# Exploring a minibinder for a DinB family protein

The target is a DinB family protein from Bacteroidota.

Target sequence: MTQHFKYLRTIRANLLKASDNLSLEELNKIPQGFNNNMIWNLGHIVSTYNNLIYKLSGLPGHVDPSFVQRYQKGSAPDPKTPVGQADVDYIKNSITQFVDLTEDDYESGAFDSFKEYQTSFGVILQSVEDAIIFNNVHEGLHLGYTMALKKAVRA

Starting binder sequence: QTEFQKRMDAMQEKYEEYKKENPGLKPEHFLLLAPGQLYDFILWAHGGSEAKAIAFLNLLVKKMF

The predicted pose of the binder on its target:
Amino acid sequence: MTQHFKYLRTIRANLLKASDNLSLEELNKIPQGFNNNMIWNLGHIVSTYNNLIYKLSGLPGHVDPSFVQRYQKGSAPDPKTPVGQADVDYIKNSITQFVDLTEDDYESGAFDSFKEYQTSFGVILQSVEDAIIFNNVHEGLHLGYTMALKKAVRA
Amino acid sequence: QTEFQKRMDAMQEKYEEYKKENPGLKPEHFLLLAPGQLYDFILWAHGGSEAKAIAFLNLLVKKMF
Repeated sequence: MTQHFKYLRTIRANLLKASDNLSLEELNKIPQGFNNNMIWNLGHIVSTYNNLIYKLSGLPGHVDPSFVQRYQKGSAPDPKTPVGQADVDYIKNSITQFVDLTEDDYESGAFDSFKEYQTSFGVILQSVEDAIIFNNVHEGLHLGYTMALKKAVRA
Repeated sequence: QTEFQKRMDAMQEKYEEYKKENPGLKPEHFLLLAPGQLYDFILWAHGGSEAKAIAFLNLLVKKMF
């Protein structure tokens, strides 16, 4: 599993880099043709990470449940309620810290059960290892999406 | 086979063509090491149309997540 945690750290470093030079206004901007913004994508990867790895394992995880609900599948940014700097900082810190916590939890044997999950791609997740590997694909796709968002925001 | 699966199969065929024009390209480069290359491929596969490329990305996000 060590290599999959290294990939996740690389993906997350690149996600943060894609957002580093964006102002709060730019992080909240929904460019024409897009259904979300940069900060929603960062929050969404944290929310989905928690659900795939911790929730399906019957564990509380390291993310506030109200945050998970705000950024979960099917959510979208509300243009009338932009994300503030405190929430941006929480999201970025979560991205930075939580991979180490998950690797520690994994090595300590905390993941002792897993609820089987059918993905929309026809892949069935049967273990936390399956969930970690699939989560890397999910975060990598959002990384590609954020690169398109960054170009549109700065256009 | 769903409409989404048919579209993913068509994208796989375009990926094989794209690799011929971009020797040394690896799948891990798209997601891990050179993330701009995923958008460049999707844009190329849609004839340079940003509107079509963004619509496909929105579909991927909706379907996968």

All structures and outcomes here are computed rather than measured, so real binding may differ.

## L to I at position 57, M to L at position 64

In the starting binder, L57 in helix 3 rests against target Y145, and loop residue M64 against target F121 and L141. What verdict would you give these mutations?

Unfavourable; predicted binding goes down, so the starting sequence remains the working design. The mutant cannot be placed reliably on the target, and neither mutation can be blamed alone.

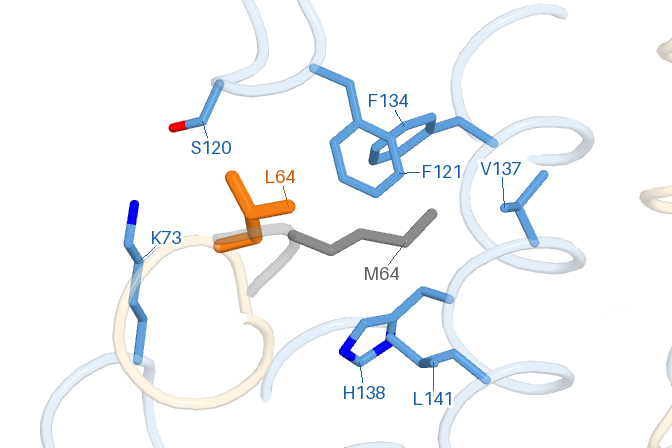
M to L at position 64, with the old side chain gray, the new one orange and target residues, including F121 and L141, blue. Each close-up shows one of several predicted models, with close polar atoms joined by dashes; the text goes by what most predictions agree on, which may be fewer bonds.

## F to E at position 65

The binder's last residue, F65, lies against target H138 and L141. How does an acidic replacement alter recognition?

Predicted recognition is about the same, and the mutation is not kept. E65 meets target H44 and K73, with a backbone hydrogen bond to the latter, while binder K63 loses its backbone bond to target S120. The gains and losses may cancel.

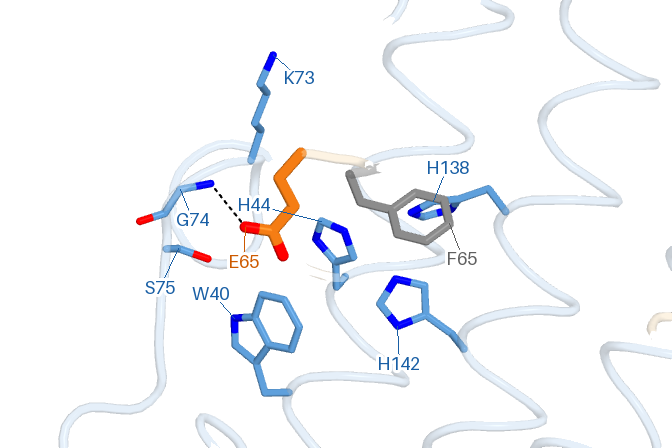
F to E at position 65, with target H44, K73 and H138.

## P to V at position 35, L to Y at position 57, K to R at position 63

Binder P35 in helix 2 touches target L143. In helix 3, L57 touches target Y145, and K63 makes a backbone hydrogen bond to target S120. How would you characterise this mutant's bound state?

It is predicted to be destabilised, so the working design stays. No dependable arrangement emerges to show which mutation is responsible.

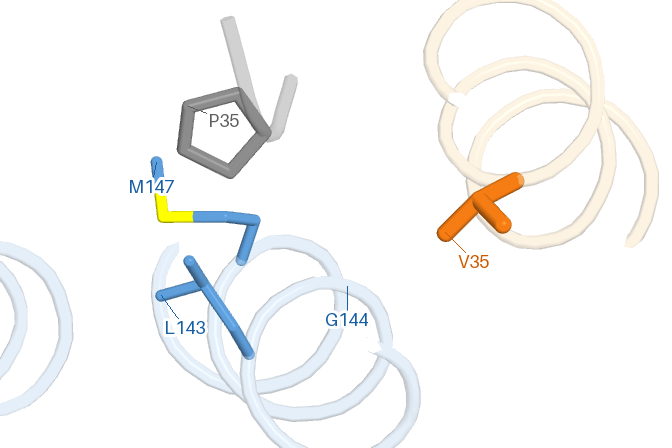
P to V at position 35, overlaid on the earlier design's pose, near target L143, G144 and M147.

## L to R at position 32, P to F at position 35, F to M at position 65

Binder loop residue L32 contacts target Y7 and I11, P35 contacts target L143, and F65 contacts target H138 and L141. Should this be considered a gain-of-binding mutant?

No, it is expected to lose binding and is set aside. Its placement is too uncertain for contacts to explain the loss.

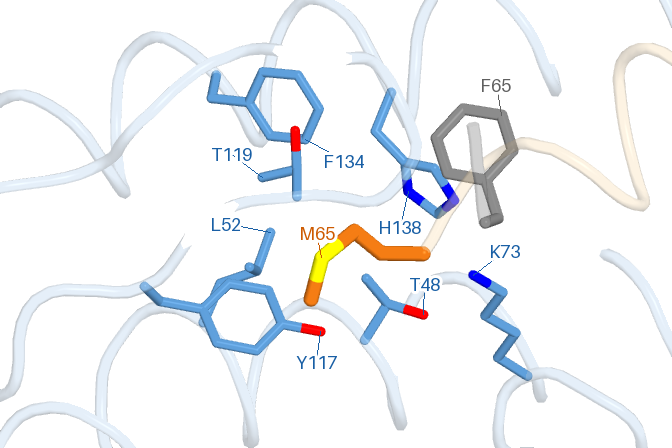
F to M at position 65, with target T48, F134 and H138.

## P to M at position 35

Only binder P35, which sits against target L143, changes here. How would you describe the change in predicted affinity?

Predicted affinity falls, and P35 stays. The new contacts are uncertain, but this mutant isolates the position. Proline's compact, rigid ring may shape helix 2 or fit the target surface in a way that a long, flexible side chain cannot.

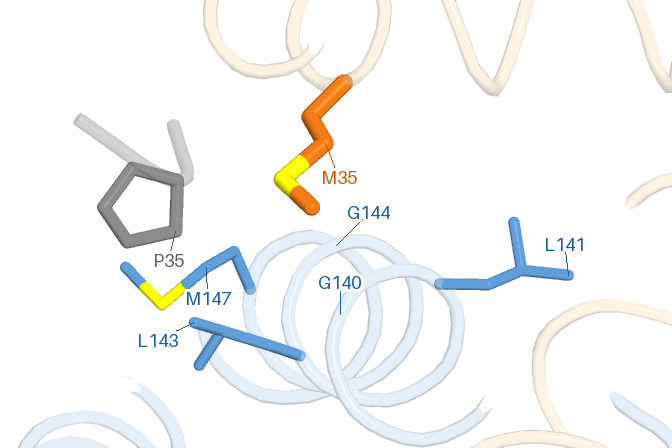
P to M at position 35, overlaid on the earlier design's pose, near target G140, L143 and G144.

## L to F at position 31, L to F at position 38, M to R at position 64

Binder loop residue L31 grazes target G140 and L143. L38 in helix 2 leans on target L141, and M64 on target F121 and L141. Would this mutant be a stronger or a weaker candidate?

Weaker, the prediction suggests, and it is dropped. It has no trustworthy bound structure. Extra bulk or charge near the hydrophobic target L141 could be costly, but the effects cannot be separated.

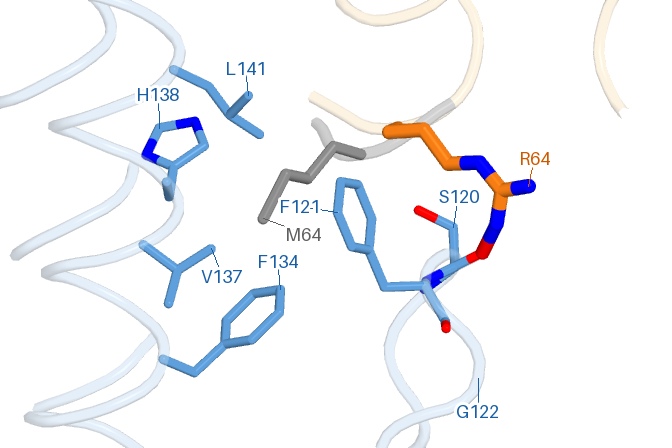
M to R at position 64, with target F121, H138 and L141.

## Y to F at position 39

Binder Y39 in helix 2 rests on target A148. What is your verdict on removing its hydroxyl group?

Neutral; predicted binding is roughly flat, and Y39 stays. The hydroxyl may contribute little, although the mutant's uncertain placement leaves it unclear whether the ring keeps its contact.

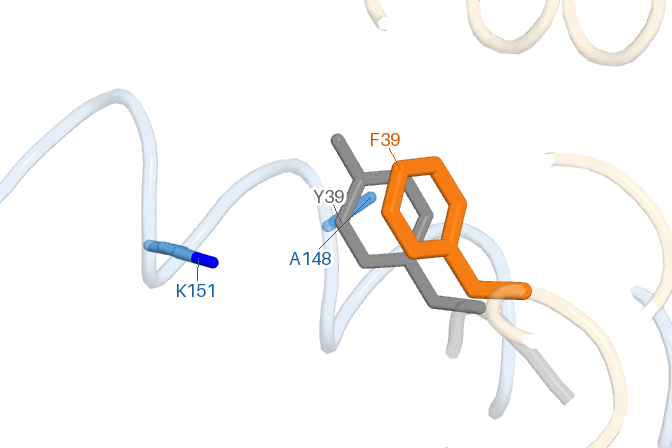
Y to F at position 39, with target A148 and K151.

## M to I at position 64

Binder M64 nestles against target F121 and L141. How does a branched hydrophobic replacement alter recognition?

Modelled recognition is essentially unchanged, and the working design stands. The contacts of I64 cannot be assigned reliably, but the outcome suggests that methionine is not specifically required.

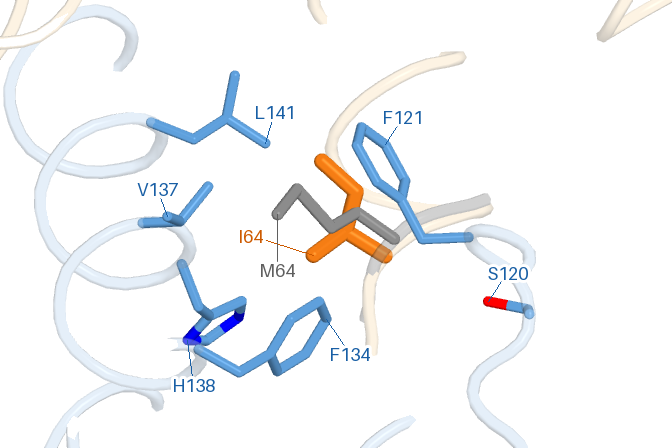
M to I at position 64, with target F121, V137 and L141.

## L to W at position 32, L to E at position 57, F to Q at position 65

Binder L32 meets target Y7 and I11, L57 meets target Y145, and F65 meets target H138 and L141. What impact do these mutations have on the bound state?

The computed bound state is destabilised, so none is kept. Placing a charge against target Y145 might contribute, but with simultaneous mutations and no reliable structure, that is conjecture.

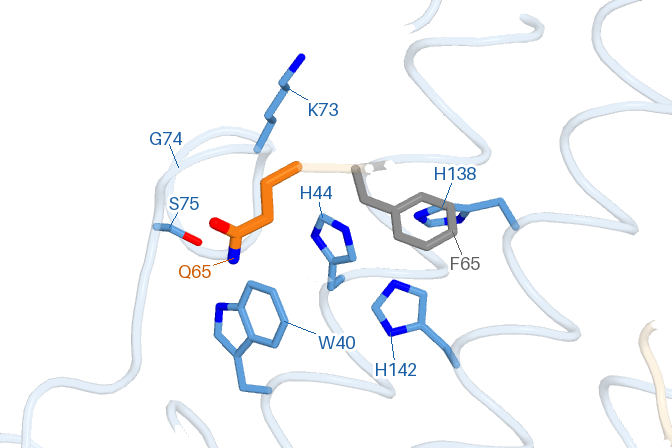
F to Q at position 65, with target H44, K73 and H138.

## M to G at position 64, F to P at position 65

The binder's tail residues both touch target L141, with M64 also on target F121 and F65 on target H138. Is this a gain-of-binding mutant?

Yes, the predicted gain is large, and this becomes the working design. P65 sits against target T48, L52, F134 and H138, and makes backbone hydrogen bonds to target K73 and Y117. G64 takes over from binder K63 in making a backbone bond to target S120, and binder L32 gains contact with target V137.

Flexible glycine may let the tail turn so that proline fits this partly hydrophobic pocket, though the credit belongs to the pair.

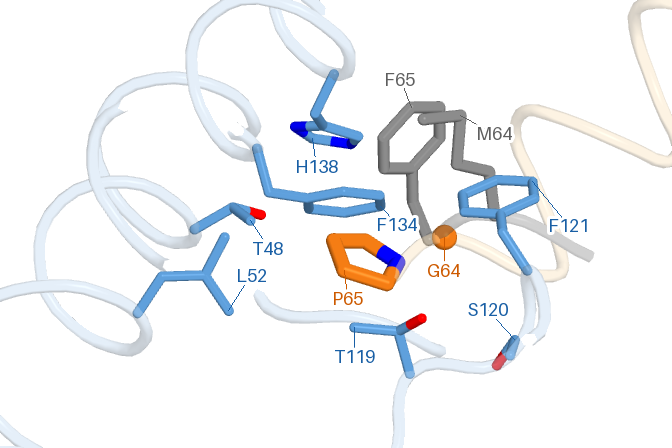
M to G at position 64 and F to P at position 65, with target T48, L52, S120, F134 and H138.

## M to F at position 8, L to F at position 38, N to L at position 58

Binder M8 in helix 1 only brushes target F121, and L38 now just reaches target L141. N58 in helix 3 hydrogen bonds to target Y145 and the backbone of target G33. Is this mutant a stronger or a weaker candidate?

It is predicted to be much weaker and is discarded. Its placement is unresolved. Leucine's side chain cannot make asparagine's hydrogen bonds, a plausible cost, but either added ring could also interfere.

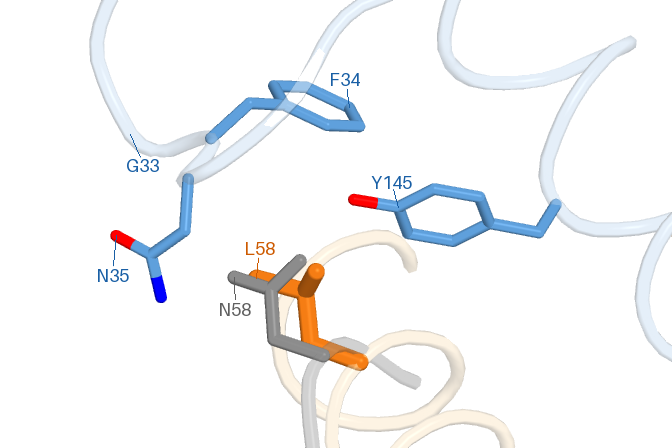
N to L at position 58, with target G33, F34 and Y145.

## P to L at position 35, V to E at position 61

Binder P35 lies against target L143 and G144, while V61 in helix 3 sits among target W40, H142 and Y145. What happens to predicted affinity?

Predicted affinity falls sharply, and the working design stays. No convincing bound structure emerges. Burying a carboxylate among aromatic rings is probably costly, but replacing P35 has already been unfavourable alone, so both mutations may contribute.

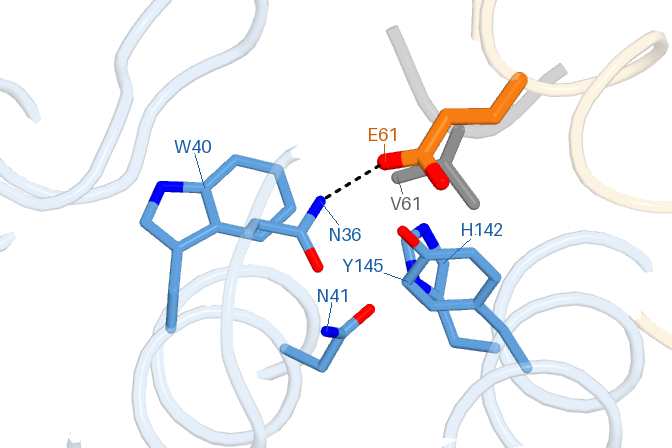
V to E at position 61, with target W40, H142 and Y145.

## L to F at position 31, K to E at position 63, G to S at position 64

Binder L31 now rests on target F121, K63 skims target K73 and S120, and G64 has a backbone hydrogen bond to target S120. How do these mutations alter recognition?

Predicted recognition improves, and all three enter the working design. F31 stays against target F121, E63 makes backbone hydrogen bonds to target K73 and S120, and S64 touches target F121 and hydrogen bonds to target H138. Binder P65 trades its backbone bonds to target K73 and Y117 for bonds to target H44 and T48, while losing its packing against the latter.

The rearranged hydrogen bonds may anchor the tail better, and glutamate may suit the positive target K73, but no mutation is isolated.

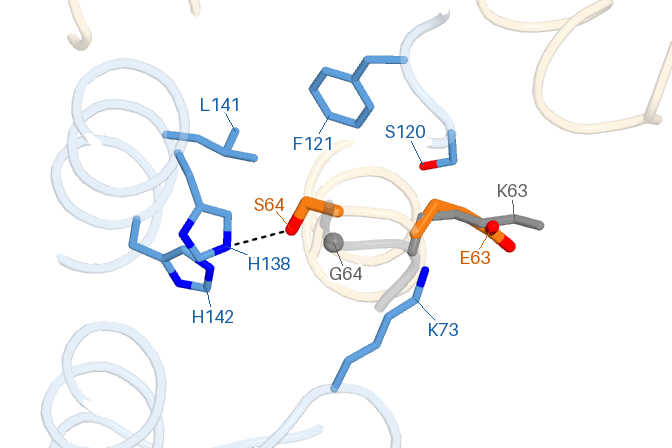
G to S at position 64 and K to E at position 63, with target K73, S120, F121 and H138.

## F to L at position 4

Binder F4 in helix 1 presses against target S120 and F121. How would you characterise the impact of leucine on the bound state?

The modelled bound state is greatly destabilised, so F4 stays. L4 touches the same residues, and binder P65 even gains contact with target T119, so the contacts do not explain the loss. Perhaps a broad aromatic ring covers target F121 better than leucine can.

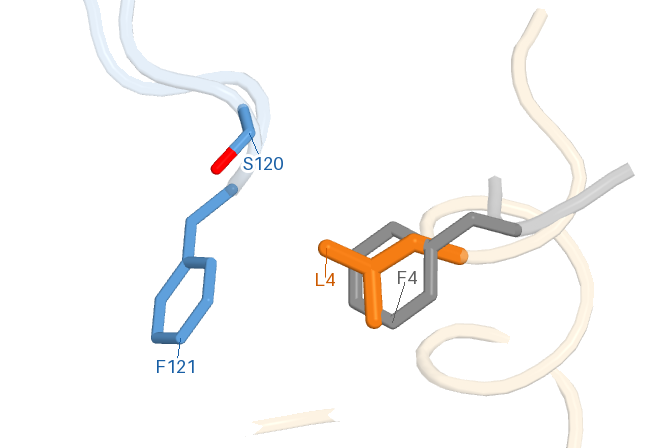
F to L at position 4, with target S120 and F121.

## L to E at position 32

Binder loop residue L32 now leans on target V137. Should its replacement by glutamate count as a gain of binding?

Yes, it is predicted to gain binding and becomes the working design. E32 hardly reaches target V137, but binder F31 gains contact with target V123, and binder L60 with target F121. The benefit may be indirect, with glutamate favouring solvent and letting nearby hydrophobic residues settle closer.

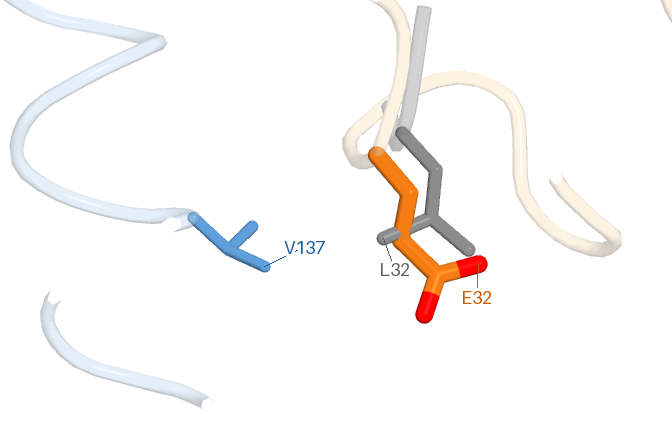
L to E at position 32, with target V137.

## N to Q at position 58

Binder N58 hydrogen bonds to target Y145 and the backbone of target G33. Would a longer amide make a stronger or a weaker candidate?

Weaker, according to the prediction, so N58 stays. Q58 keeps the bond to target G33 but merely rests against target Y145, and binder V61 loses contact with target W40. The extra methylene probably disturbs a geometry that suits asparagine.

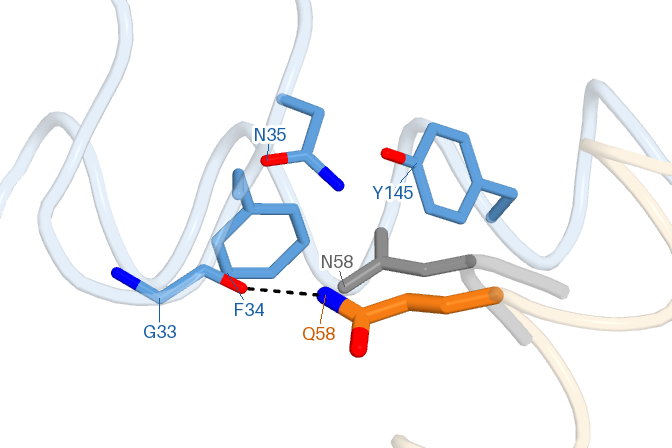
N to Q at position 58, with target G33 and Y145.

## What this target wants from a binder

The best design overall is the last working design, predicted to bind far better than the start. It carries L to F at position 31, L to E at position 32, K to E at position 63, M to S at position 64 and F to P at position 65, and its interface is modelled with confidence.

Final binder sequence: QTEFQKRMDAMQEKYEEYKKENPGLKPEHFFELAPGQLYDFILWAHGGSEAKAIAFLNLLVKESP

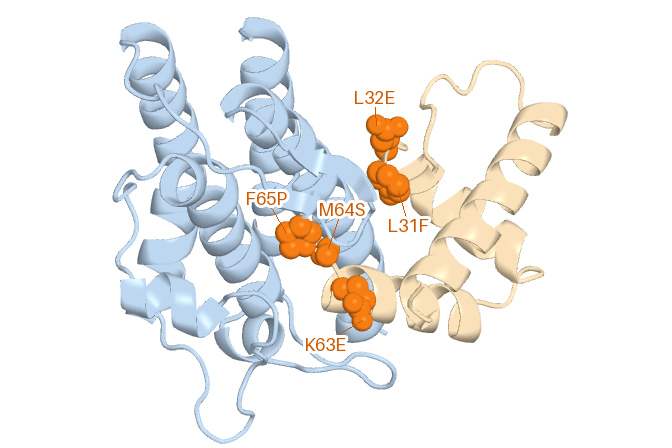
The final complex, with the target pale blue, the binder pale orange and side chains that differ from the start as orange spheres.

The predictions favour a compact binder tail anchored by hydrogen bonds. P65 fits against target L52 and F134, preceded by a small residue at position 64 and by E63 near target K73 and S120. These residues are supported as combinations.

Around target F121, they favour a hydrophobic cluster of binder F4, M8, F31 and L60, with the clearest evidence for an aromatic ring at position 4. Glutamate is preferred to leucine at nearby position 32. Around target Y145, they favour the short amide of binder N58, flanked by hydrophobic L57 and V61. Binder P35 against target L143 also appears important. The final model adds support from binder L38 on target L141, I54 on target F34 and a salt bridge from E50 to target K151, though none is tested alone.

The predictions argue against shrinking binder F4 to leucine, replacing P35 with larger side chains or lengthening N58. Less certainly, because other mutations accompany them, they also discourage a ring at position 38 and negative charge at positions 57 and 61.